The target was an inorganic diphosphatase from a flowering plant of the Pentapetalae group, and the sequence used may represent only one domain of it. Its binding site spanned helices, strands and loops, combining exposed hydrophobic side chains with charged residues and accessible backbone.

Target sequence: MAAIVVVFDFDRTLIDGDSDSWVVTEMGLSDLFHQLRSTLPWNSLMDRMMKELHSRGETADDIAECLKKTPVHPRIAAAIKAAHAFGCDLRILSDANQFFIEKILEHHDLMGCFSKIYTNPTFVDEEGRLRIFPYHDSTLSPHGCSLCPSNLCKACRGLVYFDCWIYCLWSPRFC

The starting binder was a nanobody of 113 residues: QVQLVESGGGLVQPGRSLRLSCAASGYSFSYLRMAWYRQAPGKQRELVASINYDGNAEYADSVKGRFTISRDNGKNTVYLQMNSLKPEDTAVYYCNVYLSDYWGQGTQVTVSS

In silico complex, binder last:
């Protein structure tokens, strides 16, 4: 019964800022982040930041508490709830990761408003470390698209609509 | 590398119970919201229940009061207790990291006399 599909970027769209940068800054990783920024792809860099937090004794719960403090403008939260109540099919397409997006959305009671999140997966390993992986794990060209980052191809998600492309133009991270 | 495996499906008579399990190997989904979906032949896959890390659960109206989702974060396992089963509950049941592309292979539940 969804008549309209709306695809949102997460960072700088649903939240006021960037969730990766928020964690880096608020959890004291800025110096290490900048030291390693030029040597690692973004997802590998963020996974390395999770390793550093774990070595400092920070748990996934500590990271979640940090994320809950990320601002979500009340008007944006209200608009999402209203669009969902209207019957819109709301989806997220983001270069962030599943854990960061979920913890922010659950804190603001927005998780139930979305039908799908396309993002980099996160899991916890046997040592209790949060791990961030690329959505498209490829050393070649597994999704075959040259317009998107290799780790996440937004054109291959079945959201290859004009709406999906219009939304990509709103986010500098996708364009 | 990360795999969700469902078990516990089968053929049962109406009014009986089944308990489905979903386990992950290697990596854990214990901090993420987990869900059960089902798909009957010729129908769209539908959400049955979801549960967050803290144990807060949500249910589809068609199963409220009959099904209970639970999780054991120590065992990296999610359960679906299905009571008072009806023929309309016949479907393949899938475990899913809620709203993600990570799905199990499914387990068949058939409710028939």
């Amino acid at each position: 019964m969804a008549a309209i599909v709306v695809v949102f970027d997460f960072d700088r769209t649903l939240i006021d800022g960037d969730s990766d940068s928020w964690v880096v800054t608020e959890m004291g990783l800025s110096d290490l982040f900048h030291q390693l920024r030029s040597t690692l792809p973004w997802n590998s860099l963020m996974d390395r930041m999770m390793k550093e937090l774990h070595s400092r004794g920070e748990t996934a719960d500590d990271i979640a508490e940090c994320l809950k403090k990320t601002p979500v403008h009340p008007r944006i939260a209200a608009a999402i709830k209203a669009a969902h109540a209207f019957g819109c099919d709301l989806r997220i397409l983001s270069d962030a990761n599943q854990f960061f997006i979920e913890k922010i959305l659950e804190h603001h009671d927005l998780m139930g408003c979305f039908s799908k999140i396309y993002t980099n997966p996160t899991f916890v390993d046997e040592e209790g470390r949060l791990r961030i992986f690329p959505y498209h794990d490829s050393t070649l060209s597994p999704h075959g698209c040259s317009l998107c980052p290799s780790n996440l191809c937004k054109a291959c998600r079945g959201l290859v609509y004009f709406d999906c492309w219009i939304y990509c133009l709103w986010s500098p991270r996708f364009c | 590398q990360v795999q969700l495996v469902e078990s516990g499906g089968g053929l049962v008579q109406p009014g009986r119970s089944l308990r489905l399990s979903c386990a992950a190997s290697g990596y854990s989904f214990s901090y993420l919201r987990m869900a059960w979906y089902r798909q009957a032949p010729g129908k769209q896959r539908e959400l049955v229940a979801s549960i967050n890390y803290d144990g807060n659960a949500e249910y589809a109206d068609s199963v409220k009061g009959r099904f209970t989702i639970s999780r054991d974060n120590g065992k990296n396992t999610v359960y679906l207790q299905m009571n008072s089963l009806k023929p309309e509950d016949t479907a393949v049941y899938y475990c899913n990291v809620y709203l993600s592309d990570y799905w199990g292979q499914g387990t068949q539940v058939t409710v028939s006399s």

All structures and binding outcomes described here were computed, not measured. Residues are numbered sequentially along each chain. Each variant was built from, and compared with, the best design so far, called the reference.

In the starting model, the binder's first complementarity-determining region (CDR1) lay along the target strand bearing Phe123 and Val124 and reached the helix bearing Phe99, Lys103 and Glu106. CDR3 met the target around Met111, Lys116 and Ile117, while CDR2 made only glancing contact.

The pair Ser28→Arg and Asp101→Ser, compared with the starting design, was predicted to reduce affinity greatly. In CDR1, Ser28 had formed a backbone hydrogen bond with target Val124. In CDR3, Asp101 had formed salt bridges with target Lys116 and Arg157 and a hydrogen bond to Tyr135. The variant could not be placed reliably on the target. Loss of the negative charge was a plausible cause, although the two mutations were not separated.

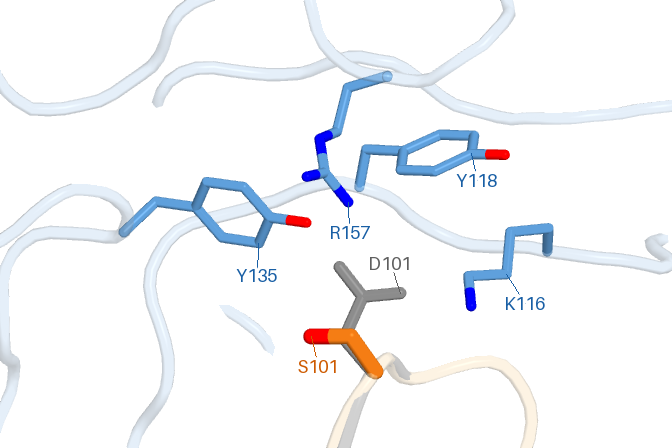
Asp101→Ser is overlaid on the reference pose near target Lys116, Tyr135 and Arg157, with the old side chain gray, the new one orange and target residues blue. Throughout, dashed lines are the polar contacts of just the one model drawn; a bond that most other predictions lack is treated as absent in the text.

Grafting Phe29→Leu and Tyr31→Lys onto the reference severely loosened its modelled grip. Both positions lay in CDR1, where Phe29 had rested against target Phe123, and Tyr31 against Ala60, Phe99 and Val124, with a backbone hydrogen bond to Lys103. No dependable arrangement emerged for the variant. A lysine may have been poorly suited to a largely nonpolar patch beside another positive charge.

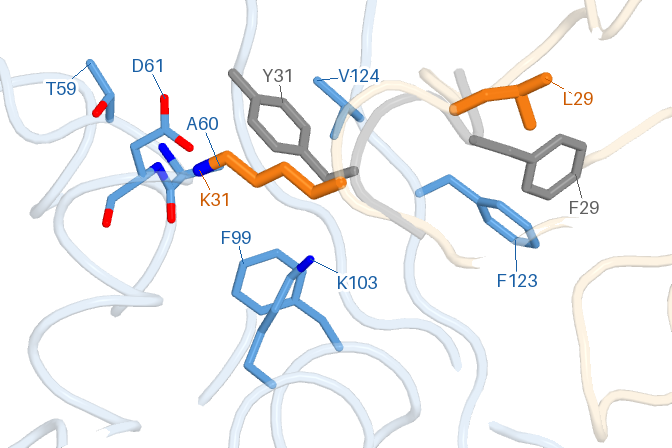
Tyr31→Lys and Phe29→Leu are overlaid on the reference pose beside target Ala60, Phe99, Lys103, Phe123 and Val124.

Relative to the reference, Phe29→Arg made the nanobody a far poorer predicted binder. An aromatic neighbour of target Phe123 gave way to a long, charged side chain, and the binding geometry became uncertain. Changing position 29 alone could thus upset the modelled complex.

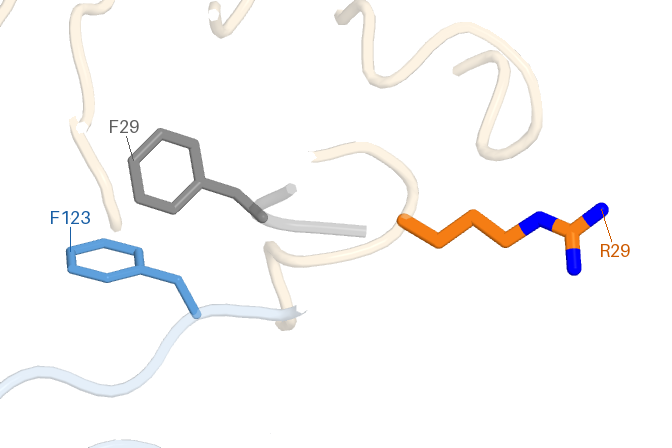
Phe29→Arg is overlaid on the reference pose next to target Phe123.

Together, Tyr53→Phe and Leu99→Phe were predicted to lower affinity far below that of the reference. Tyr53 in CDR2 had only grazed target Asp61 and Lys103. Leu99 in CDR3, however, had nestled among target Met111, Phe114, Ser115, Lys116 and Ile117, sharing a backbone hydrogen bond with the last. The variant lacked a convincing fit, perhaps because a rigid ring crowded the space that leucine had filled.

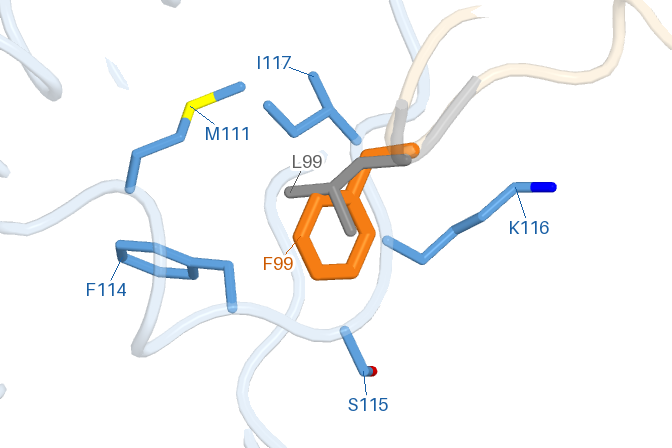
Leu99→Phe is overlaid on the reference pose among target Met111, Phe114, Lys116 and Ile117.

Introducing Phe29→Ile greatly weakened the reference's computed hold on the target. Isoleucine kept the position hydrophobic, yet no trustworthy contact replaced that of the ring with target Phe123. Hydrophobicity alone was apparently not enough in this version of the loop.

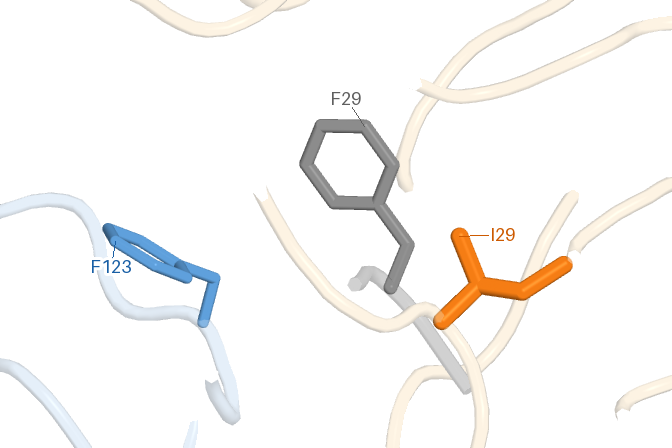
Phe29→Ile is shown beside target Phe123.

Against the reference, Ser28→Tyr with Asp101→Tyr gave a much poorer binder in the prediction. Neither the contact of position 28 with target Val124 nor any replacement for the salt bridges of Asp101 could be assigned with confidence. Like the first variant, this one removed the carboxylate facing target Lys116 and Arg157, which suggested that the charge mattered, though position 28 had changed both times too.

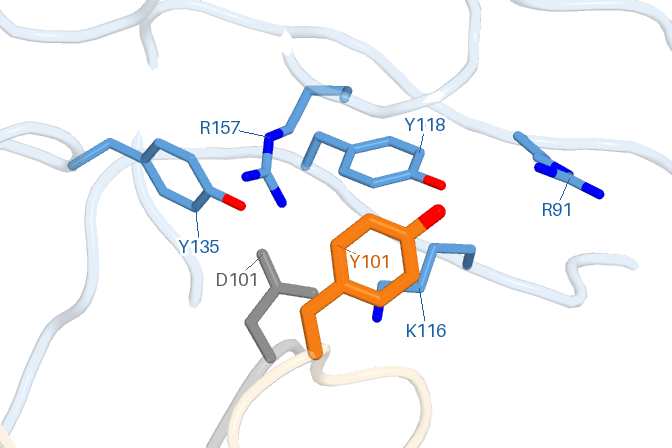
Asp101→Tyr is overlaid on the reference pose near target Lys116, Tyr135 and Arg157.

The combination of Ser28→Asp and Arg33→Ser was predicted to reduce affinity sharply compared with the reference. Arg33 in CDR1 had formed a salt bridge with target Glu106 and a backbone hydrogen bond to Glu102. The variant had no well-defined placement. It had both lost that charge pairing and gained an acid near target Asp125 and Glu126, and either could have been responsible.

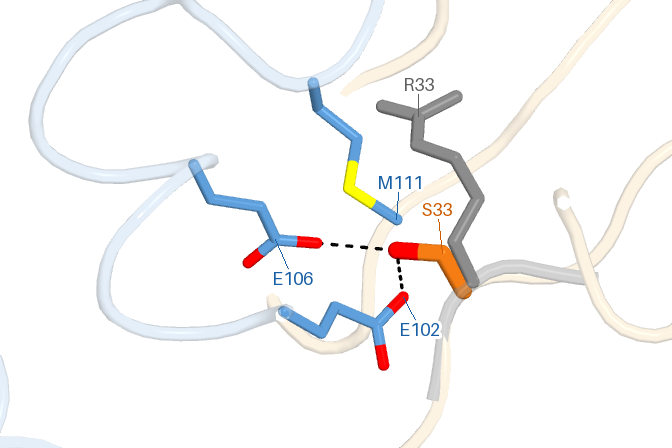
Arg33→Ser is shown with target Glu102, Glu106 and Met111.

Placing Leu99→Lys and Ser100→Ile in CDR3 of the reference greatly loosened its modelled grip. Leu99 had filled the patch around target Met111, Phe114 and Ile117, whereas Ser100 had only skimmed Gln98, Lys116 and Ile117. Neither new residue could be located reliably. Putting a charge into that mostly nonpolar patch was the likelier cause, but the bulk of Ile100 may have contributed.

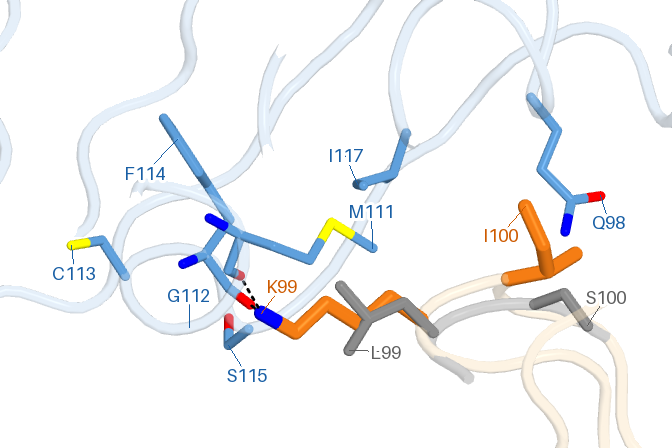
Leu99→Lys and Ser100→Ile are shown near target Gln98, Met111, Phe114 and Ile117.

Relative to the reference, Tyr53→Asn and Glu58→Asn made the nanobody a better predicted binder. Within CDR2, Asn53 made a hydrogen bond to target Lys103, which tyrosine had merely brushed, while position 58 had no persistent contact before or after. Binder Asn52 also gained a hydrogen bond to target Glu106. In CDR1, Leu32 exchanged target Gln98 for Phe123, and binder Phe29 lost its contact with that ring. A compact amide probably suited the charged helix surface, although a contribution from Asn58 could not be excluded. This variant became the reference.

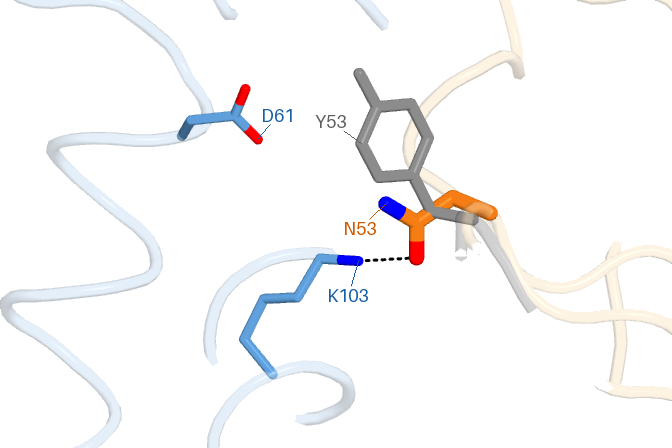
Tyr53→Asn is shown beside target Asp61 and Lys103.

Arg33→Met with Leu99→Tyr, compared with the new reference, was predicted to reduce affinity greatly. Methionine could not replace the salt bridge to target Glu106, and tyrosine again put a ring where leucine had fitted against target Met111 and Ile117. Either change might explain why no credible complex emerged.

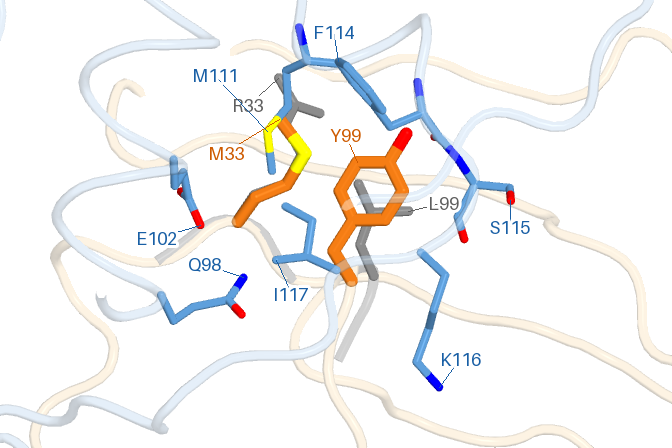
Leu99→Tyr and Arg33→Met are overlaid on the reference pose near target Glu102, Met111, Phe114 and Ile117.

Grafting Phe29→Thr and Tyr31→Gln onto the reference improved its computed grip. Thr29 recovered the contact with target Phe123 that Phe29 had lost. Gln31 kept the tyrosine's contacts with target Ala60, Phe99, Val124 and Lys103 and, unlike the lysine tried earlier, added no charge. The contacts did not explain why threonine fared better than the similarly branched isoleucine, but position 31 and CDR2 now differed too. Both mutations were carried forward.

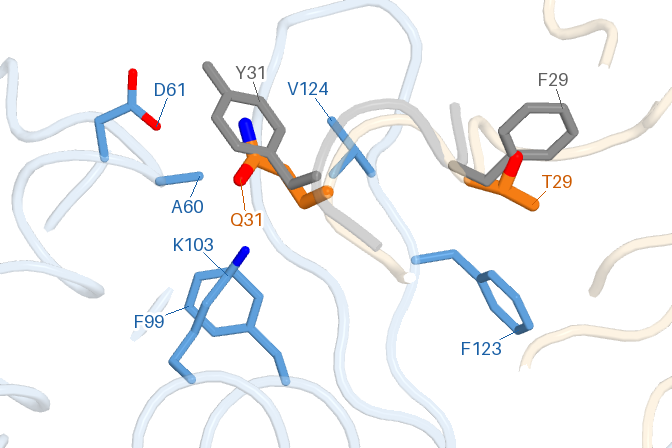
Tyr31→Gln and Phe29→Thr are shown with target Ala60, Phe99, Lys103, Phe123 and Val124.

Relative to this reference, Asp101→Pro gave a far poorer predicted binder, with no dependable orientation. It removed the side chain that paired with target Lys116 and hydrogen-bonded to Tyr135. This single mutation strengthened the case for an acid here, although proline might also have distorted CDR3.

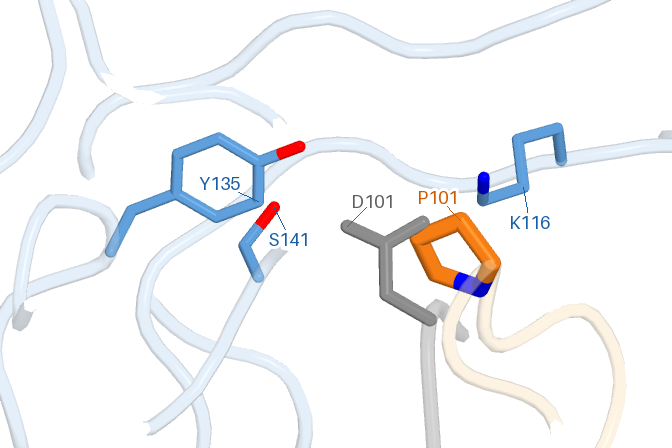
Asp101→Pro is overlaid on the reference pose near target Lys116, Tyr135 and Ser141.

Asn53→Asp was predicted to reduce affinity steeply compared with the reference. Asn53 had hydrogen-bonded to target Lys103, so an aspartate might have been expected to form a salt bridge. Instead the complex became uncertain, a result the contacts did not explain.

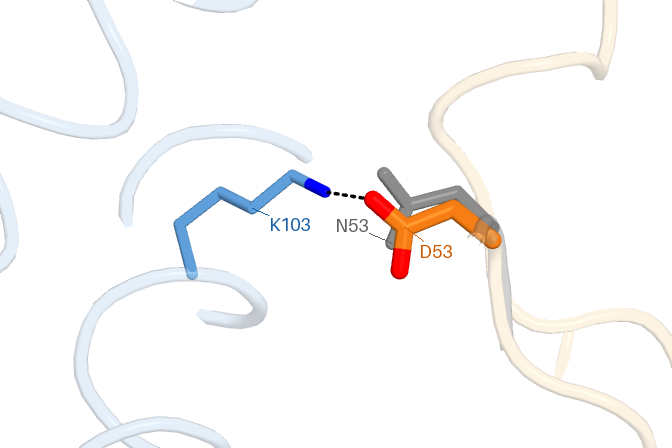
Asn53→Asp is shown next to target Lys103.

Adding Ser28→Phe to the reference tightened its modelled grip. Phe28 retained the backbone hydrogen bond and packing with target Val124 and extended its contacts to Asp125 and Glu126. The broader coverage probably outweighed the loss of the hydrogen bond between binder Asn52 and target Glu106. The result also hinted that the earlier Tyr28 variant had suffered mainly from losing Asp101. This variant became the reference.

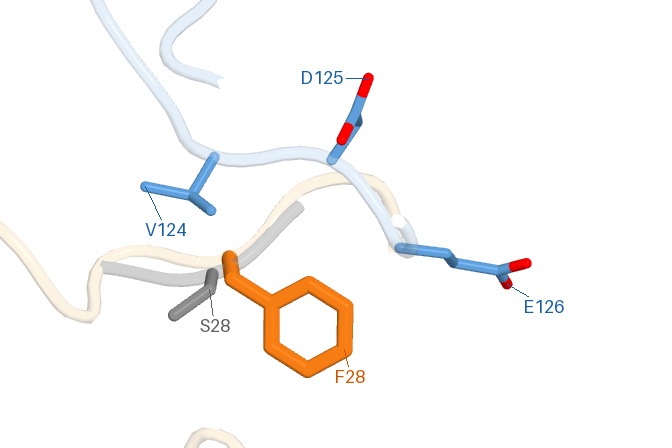
Ser28→Phe is shown alongside target Val124, Asp125 and Glu126.

Relative to the reference, Leu32→Asn made a roughly equivalent predicted binder. In CDR1, Asn32 stayed against target Phe123 and added a hydrogen bond to the backbone of Thr122, while binder Tyr98 lost its backbone hydrogen bond to target Gln98. The gain and loss may have cancelled, and Leu32 was retained.

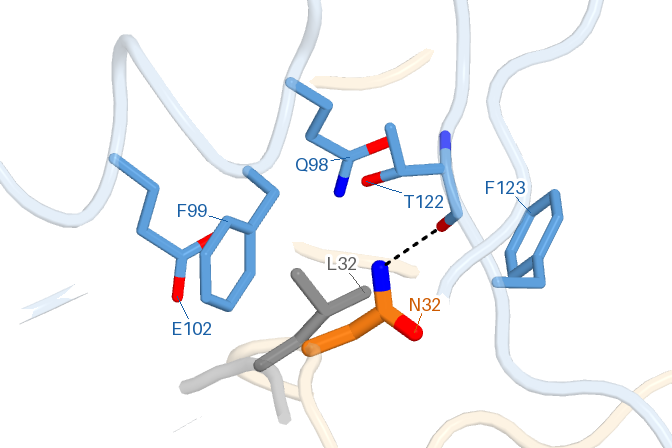
Leu32→Asn is shown among target Gln98, Phe99, Glu102, Thr122 and Phe123.

The best design carried Ser28→Phe, Phe29→Thr, Tyr31→Gln, Tyr53→Asn and Glu58→Asn. Its interface was modelled with confidence, and it was predicted to bind far better than the starting nanobody.

Final sequence: QVQLVESGGGLVQPGRSLRLSCAASGYFTSQLRMAWYRQAPGKQRELVASINNDGNANYADSVKGRFTISRDNGKNTVYLQMNSLKPEDTAVYYCNVYLSDYWGQGTQVTVSS

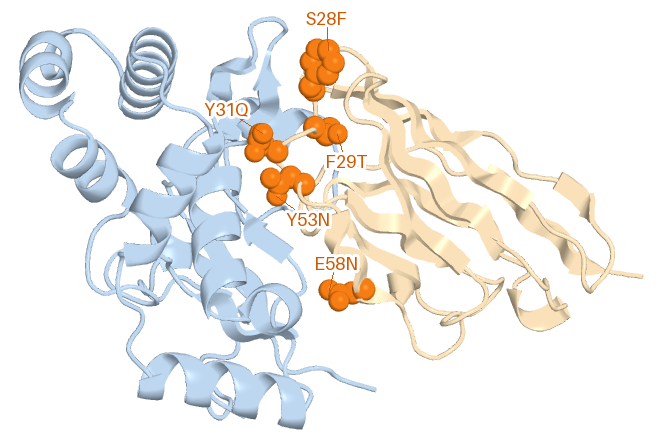
The final complex is shown with the target pale blue, the binder pale orange and the side chains that differ from the start as orange spheres.

The predictions favored a binder that paired its backbone with target Val124 through position 28 and with target Ile117 through position 99. Phenylalanine at 28 widened the first contact, and leucine at 99 fitted the nonpolar patch around the second. Binder Tyr27, Thr29, Leu32 and Tyr102 gathered around target Phe123, with asparagine tolerated at 32. Two charge pairs persisted, binder Arg33 with target Glu106 and binder Asp101 with target Lys116. Neutral polar side chains were favored at 29 and 31, and at 53 and 58, though each gain belonged to a pair of mutations.

The predictions disfavored arginine or isoleucine at 29, aspartate at 53 and proline at 101. They also disfavored every variant that replaced Arg33 or Asp101, put lysine at 31, or put a ring or a lysine at 99, although most of that evidence came from double mutations.